# A nanobody interface with a Mycobacteriales N-acetyltransferase

Target N-acetyltransferase: MSTGDTGDTRRPEATGRDEDLTVIHDTDRGSFVLEVDGEVAGHADYVQLGDIRDFNHTVIDPSYRGRGLSAPLIATALDATRAEGYGVVPSCSAVEGFMAKNPSYTDLVR

Starting nanobody, numbered sequentially along the chain: QLQLVESGGGLVQAGGSLRLSCTASGRPDAMGWFRQGPGKEREFVARITWSSGRTYYADSVKGRFTISRDNAKNTLYLQMNSLKSEDTAVYYCAAYGRVGPYGVLRIDSWGKGTRVTVSS

In silico complex, binder last:
Amino acid sequence: MSTGDTGDTRRPEATGRDEDLTVIHDTDRGSFVLEVDGEVAGHADYVQLGDIRDFNHTVIDPSYRGRGLSAPLIATALDATRAEGYGVVPSCSAVEGFMAKNPSYTDLVR
Amino acid sequence: QLQLVESGGGLVQAGGSLRLSCTASGRPDAMGWFRQGPGKEREFVARITWSSGRTYYADSVKGRFTISRDNAKNTLYLQMNSLKSEDTAVYYCAAYGRVGPYGVLRIDSWGKGTRVTVSS
């Protein structure tokens, strides 16, 4: 419990990072939006087709690329989709690639 | 899910101040304020990470609003200064939990809201 050290990677709300990652679910637009320290850094978009979410577009803003941020965005989107009882069509290559690397999500595929 | 109870809303003259409070039934990982003005979509106002106290503000309120918390009371505050008519809205308290292996913050609880009306 070292609270005086800047950059301590053991801080409880971070996965070894000083940044706070937040994902906001915009149901009206069909999008999960990633923020890094309150700044929009990307989004994963879907079309709702009954009980299926077709994830067809994933963007990480250019200034945030190379940091591995698509993984927390996509994982959060798929976890939320599972919790709501929906299936997934991984139409965009980012979601398809994420599922290939994380096979625990493949039970969602319809 | 946490139960969230907001208070402190009311009618205030433009240029005035109000302080909103929100008490949570348990410890959150973060808390924040959102608002919904007449005919508008709900929008982000401010967030505070519970353990670190790190804060984030929408551009429209920076320098005028201050978010804070009292960890011991599980209570969130919003000090609103230099109020404008466009700040008129129902203000909602939100609590965040950390989910997944990446520790991503997601809203998992909402309050019922408290109305703020700014008269000119």

No binder described here was made or tested; all structures and binding effects are predictions.

## CDR2 and CDR3 along the target strand

The first step combined R47→S and Y102→T in the binder. R47, at the base of CDR2, lay against target T22 and formed a salt bridge with E35, while Y102 in CDR3 covered target helix residues A71, P72 and A75. The pair was predicted to diminish binding sharply. No reliable pose emerged, perhaps because small hydroxyl side chains offered neither the charge nor the broad ring.

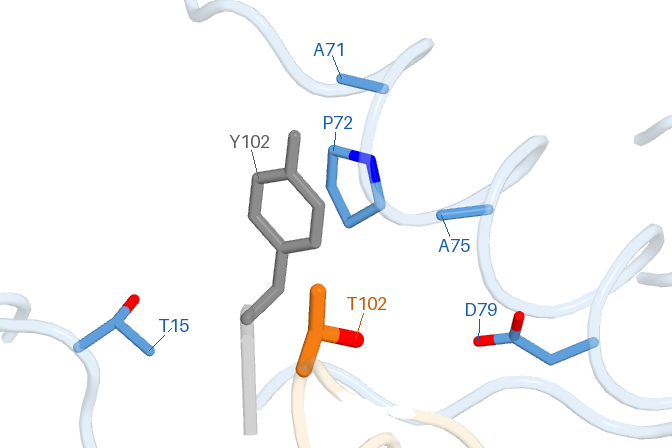
Y102→T on the earlier pose near target A71, P72 and A75, with the old side chain gray, the new orange and target residues blue. Dashes in these pictures mark polar contacts in a single prediction; the discussion ignores those that don't recur across predictions.

The second step paired R47→T with R98→K, changing the partners of target E35 and D20. A large reduction in affinity was expected, and the complex could not be modelled confidently. Lysine kept the charge, but either arginine's reach may have mattered.

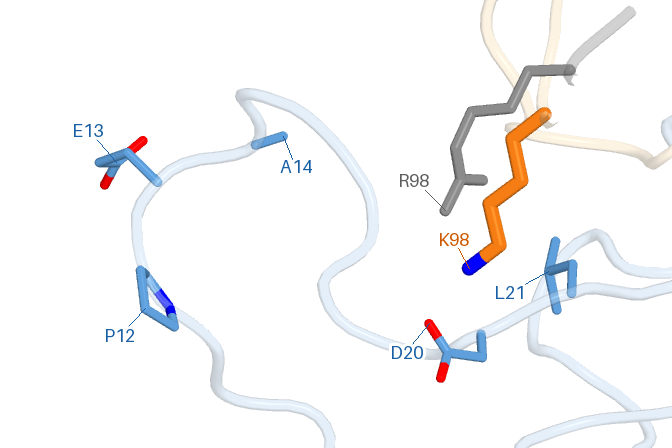
R98→K with target D20 and L21.

R47→T was then combined with L105→I. Binder L105 rested on target T22, its backbone hydrogen-bonded to those of L21 and V23. Predicted binding diminished greatly, leaving the starting nanobody as the working design. The pose was again uncertain; loss of R47 was a plausible common cause, though never isolated.

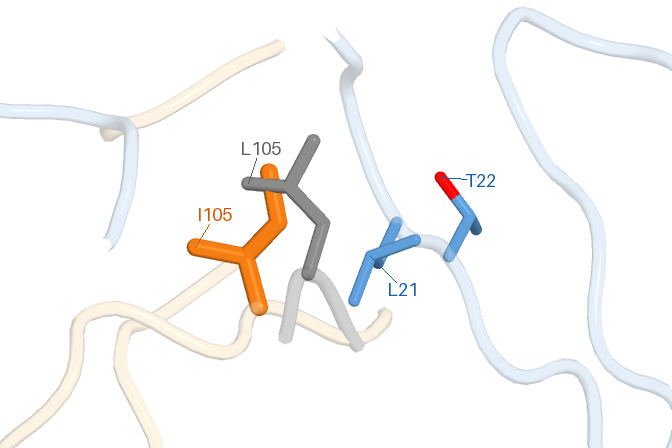
L105→I on the earlier pose, with target L21 and T22.

Step four introduced T49→I, G97→L and R106→L. T49 hydrogen-bonded to target D20, G97 had no steady partner, and R106 lay against target T76. Together they were expected to enhance affinity, and all entered the working design. In a shifted pose, I49 rested on target D20, L106 spanned target V23 and T76, and binder I107 met target I24; L97 made no lasting contact. Leucine at 106 probably suited the largely nonpolar surface between strand and helix, although its contribution was not separated.

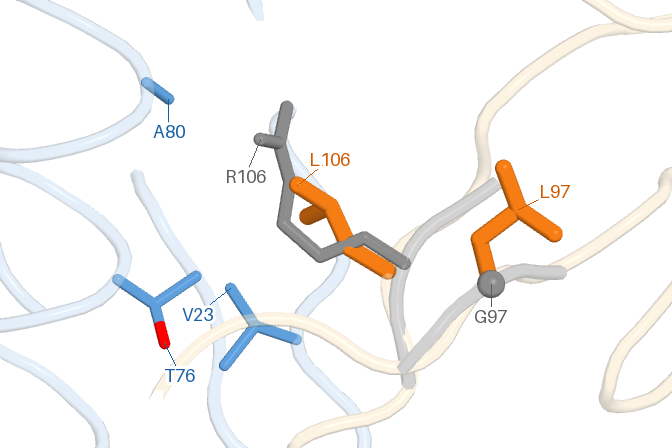
R106→L and G97→L with target V23, T76 and A80.

Next came R47→H and V104→L, altering the bridge to target E35 and a valine nestled against target L21, T22 and V23. This step was predicted to diminish binding severely and gave no dependable pose. Mostly neutral histidine may have been a poor partner for glutamate, or leucine too bulky.

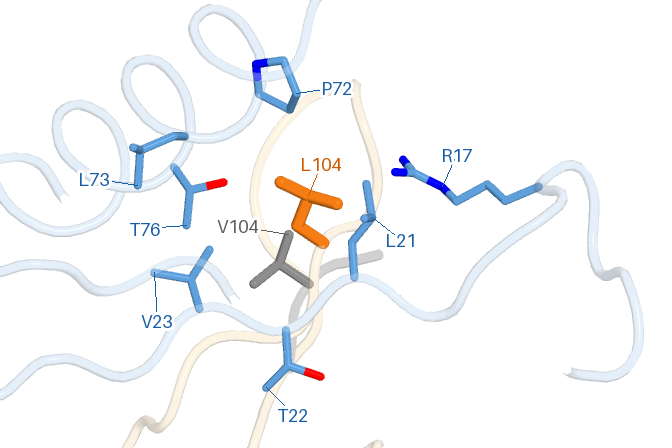
V104→L with target L21, T22, V23, P72 and T76.

In step six, R47→F accompanied L106→I, at the residues meeting target E35 and target V23 and T76, respectively. Expected affinity fell steeply. With no trustworthy pose, the missing charge and the altered branching remained only possible explanations.

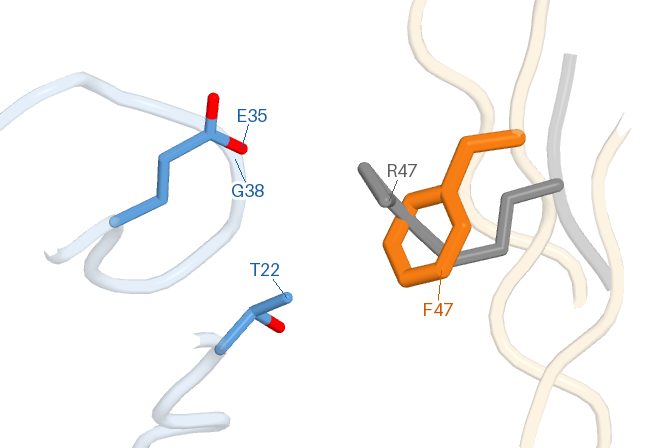
R47→F with target T22, E35 and G38.

## The acidic loop and its surroundings

Step seven made Y56→R and V104→Q. Y56 touched and hydrogen-bonded to target D20 and D37, while V104 lay along target L21 to V23. The combination was expected to reduce affinity greatly. R56 formed salt bridges with both aspartates and Q104 hydrogen-bonded to target T76, but the bridges from R47 to target E35 and R98 to target D20 disappeared. The new polar contacts apparently did not repay these losses and the lost packing on target T22 and V23.

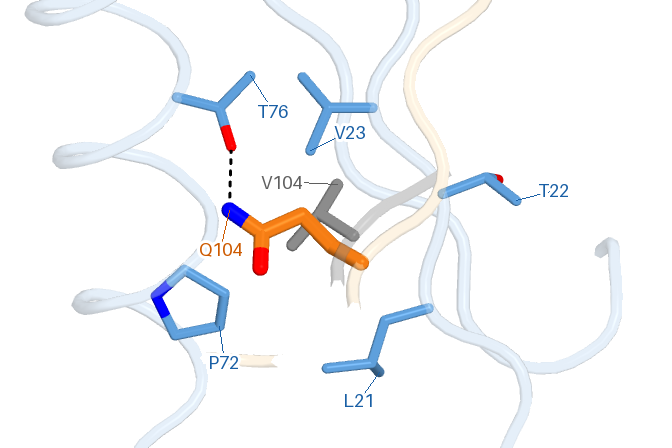
V104→Q with target L21, T22, V23, P72 and T76.

I49→G, Y102→F and L105→S followed, at side chains resting on the target's D20, helix and T22, respectively. Binding was predicted to diminish markedly. In a different pose, F102 kept the helix contacts and S105 the backbone bonds, but G49 and S105 no longer covered target D20 and T22. Backbone pairing may therefore have needed side-chain support.

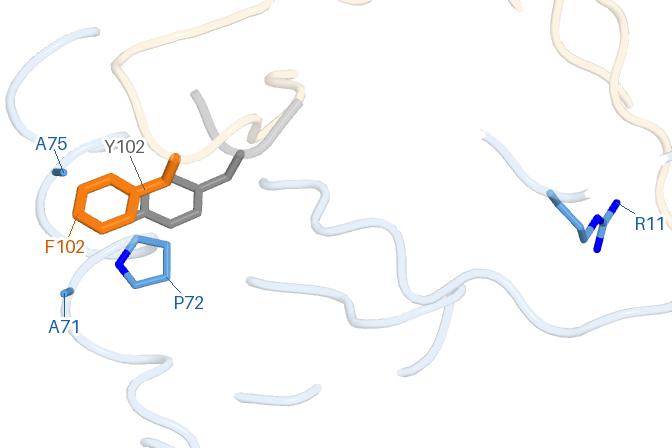
Y102→F with target R11, A71, P72 and A75.

Step nine placed W50→T and S52→D in CDR2, where neither old residue touched the target steadily. It was predicted to boost binding strongly, and both replacements joined the working design. Neither new residue made steady contact either, so direct interactions did not explain the gain. The pose shifted: binder R47 exchanged target E35 for D18, Y56 met target R17, and F34 met target I24, while I49 loosened from target D20 and binder E41 lost its bridge to target R29. The altered loop may have let the nanobody settle more favorably.

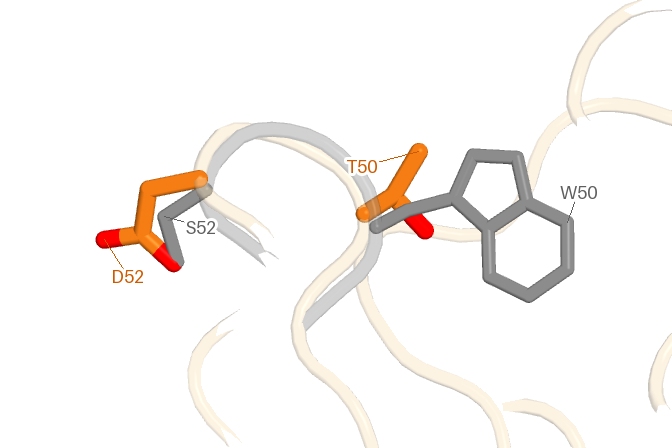
W50→T and S52→D, with the old binder laid onto the new pose and no target residue close enough to draw.

Step ten introduced R98→Q and V99→D, where R98 bridged to target D20 and V99 leaned on target T76 and D79. Affinity was expected to drop substantially. Neither new residue held a contact, and R47 lost target D18. Removing a positive charge and adding a negative one probably suited this acidic surface poorly.

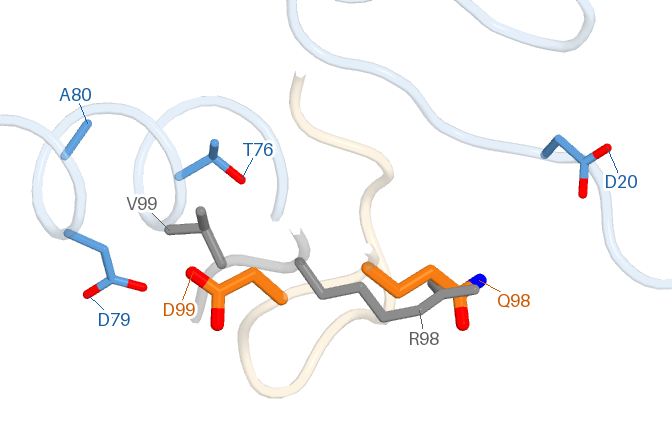
V99→D and R98→Q with target D20, T76 and D79.

R47→Q and L105→V then changed the partner of target D18 and the leucine covering target D20 and T22. The prediction was much diminished binding. Q47 found no steady partner, and V105 kept only its backbone bonds. New hydrogen bonds from binder I107 and D108 to target H25 seemingly could not offset the lost charge and packing.

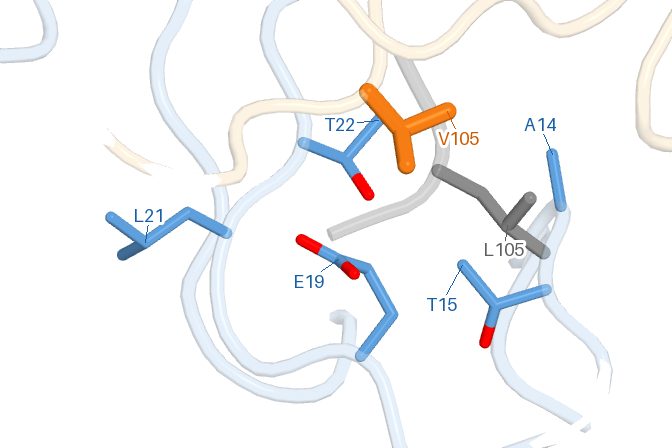
L105→V with target L21 and T22, the old binder laid onto the new pose.

Step twelve combined R98→K, at the bridge to target D20, with I107→L, where the backbone bonded to target V23 and the side chain met I24. These replacements were expected to reduce affinity considerably. L107 preserved its contacts, but K98 disengaged, and binder R47 and R54 lost their bridges to target D18 and D20. This suggested that the acidic loop needed arginine's broad guanidinium group as well as its charge.

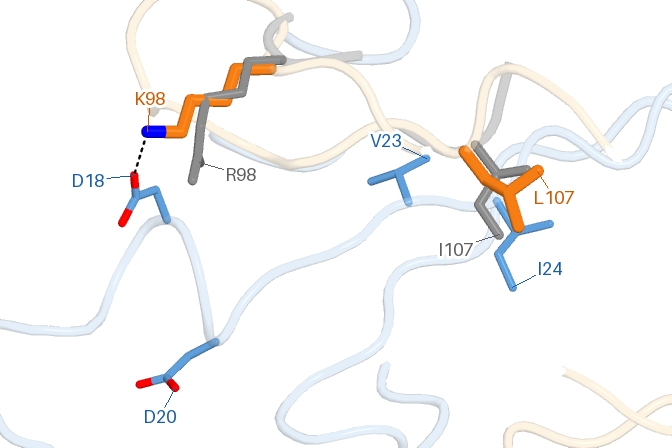
I107→L and R98→K with target D18, D20, V23 and I24.

## CDR3 against the target helix

Step thirteen brought together R47→Y, G100→Y and Y102→T. R47 paired with target D18, G100 grazed target D79, and Y102 covered the helix. Predicted binding diminished steeply, and no convincing pose was found. Lost charge, lost helix coverage or reduced loop flexibility could each have contributed.

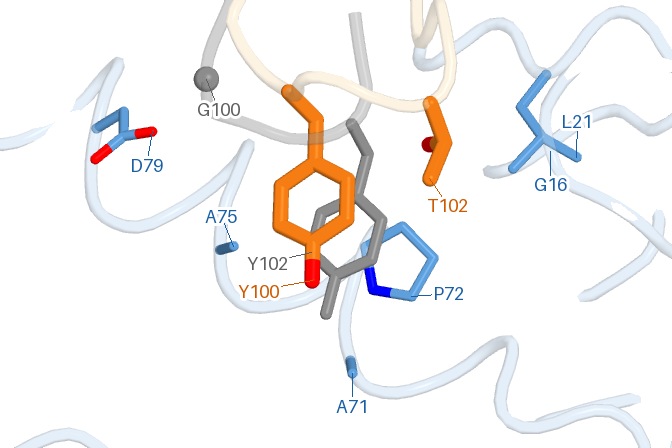
Y102→T and G100→Y with target A71, P72, A75 and D79.

P101→N and L106→M altered a proline that brushed target A75, D79 and Y105, and the leucine on target V23 and T76. A large loss of affinity was expected. M106 additionally reached target F32, but N101 had no steady contact, and binder R47 and Y56 lost their hold on target R17 and D18. Proline's rigidity may have helped to shape CDR3.

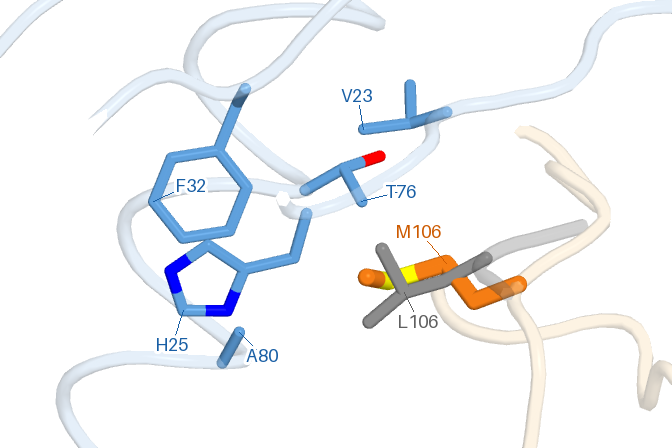
L106→M with target V23, F32 and T76.

In step fifteen, Y56→F and Y102→W changed the rings lying on target R17 and D18 and on the helix. The pair was predicted to diminish binding greatly. W102 kept the helix contacts and added target T9 and R11, while F56 moved to target D37 and R47 returned to target E35. The larger ring or the missing hydroxyl may have drawn the binder into a poorer position.

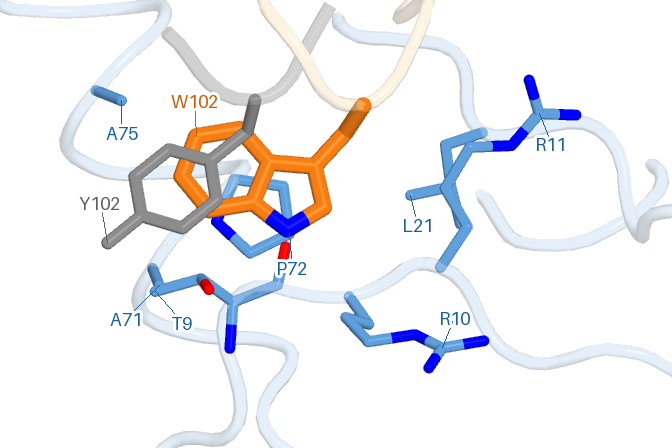
Y102→W with target T9, R11, A71, P72 and A75.

V99→E, P101→Y and L106→M came next, all at residues facing the target helix around T76 and D79. Expected affinity was far lower. M106 retained target V23 and T76, but E99 and Y101 held no contacts, and R47 again traded target D18 for E35. Repulsion between binder E99 and target D79 was one plausible cause.

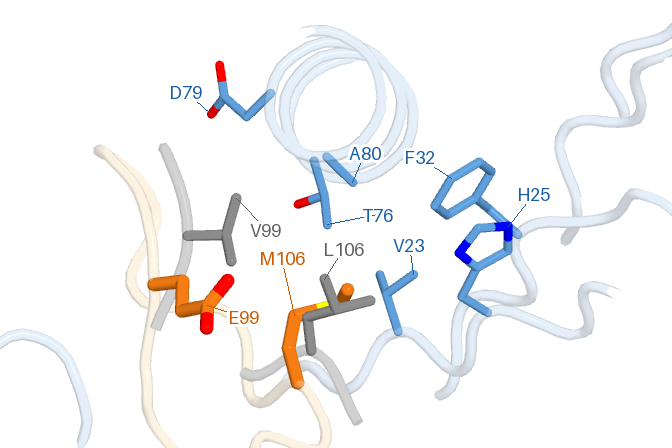
L106→M and V99→E with target V23, T76 and D79.

Step seventeen made V99→H and Y102→M, at residues that together covered the target helix from A71 to D79. It was predicted to diminish binding sharply. H99 lost contact, and M102 touched target L21 and P72 but neither A71 nor A75. A compact valine and a flat ring probably fitted this surface more closely.

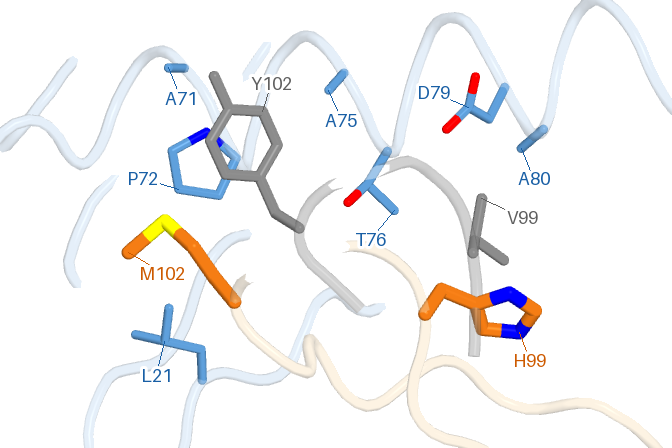
Y102→M and V99→H with target L21, A71, P72, A75, T76 and D79.

I49→E and L106→T changed a residue skimming target D20 and the leucine on target V23 and T76. Affinity was expected to fall heavily. E49 put a negative charge beside target D20, T106 scarcely reached its partners, and binder R47 and R98 lost their salt bridges. Repulsion and thinner packing both seemed likely contributors.

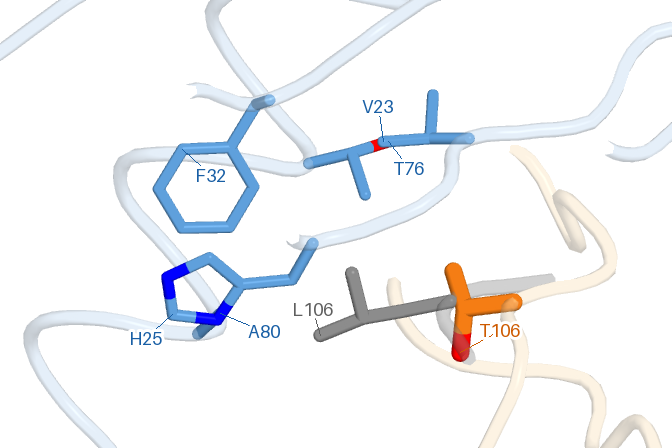
L106→T with target V23, F32 and T76.

## The interface as a whole

The best design was that of step nine, carrying T49→I, W50→T, S52→D, G97→L and R106→L. Its interface was modelled confidently, and the replacements together were expected to enhance affinity greatly over the start.

Final nanobody: QLQLVESGGGLVQAGGSLRLSCTASGRPDAMGWFRQGPGKEREFVARIITSDGRTYYADSVKGRFTISRDNAKNTLYLQMNSLKSEDTAVYYCAAYLRVGPYGVLLIDSWGKGTRVTVSS

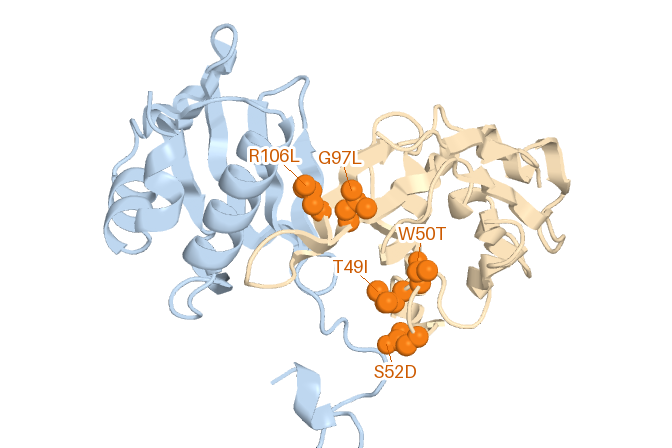
The final complex, with the target pale blue, the binder pale orange and side chains differing from the start as orange spheres.

The predictions favored a binder that paired the backbone of L105 and I107 with target L21 and V23 and surrounded that pairing with nonpolar side chains. V104 and L106 lay between strand and helix, Y96 and L105 on target T22, and F34 and I107 on target I24. The helix was best served by a compact V99 against target T76 and D79 and an aromatic Y102 over target A71, P72 and A75. The acidic loop favored arginines, with R47 at target D18 and R54 and R98 at target D20, alongside Y56 on target R17 and D18.

The predictions disfavored every variant that replaced binder R47, R98 or Y102, put an acid at 49 or 99, or shortened the leucine at 105 or 106. Added contacts did not rescue variants that loosened the hold on the acidic loop. Because replacements always came in groups, these preferences for individual positions remained inferences.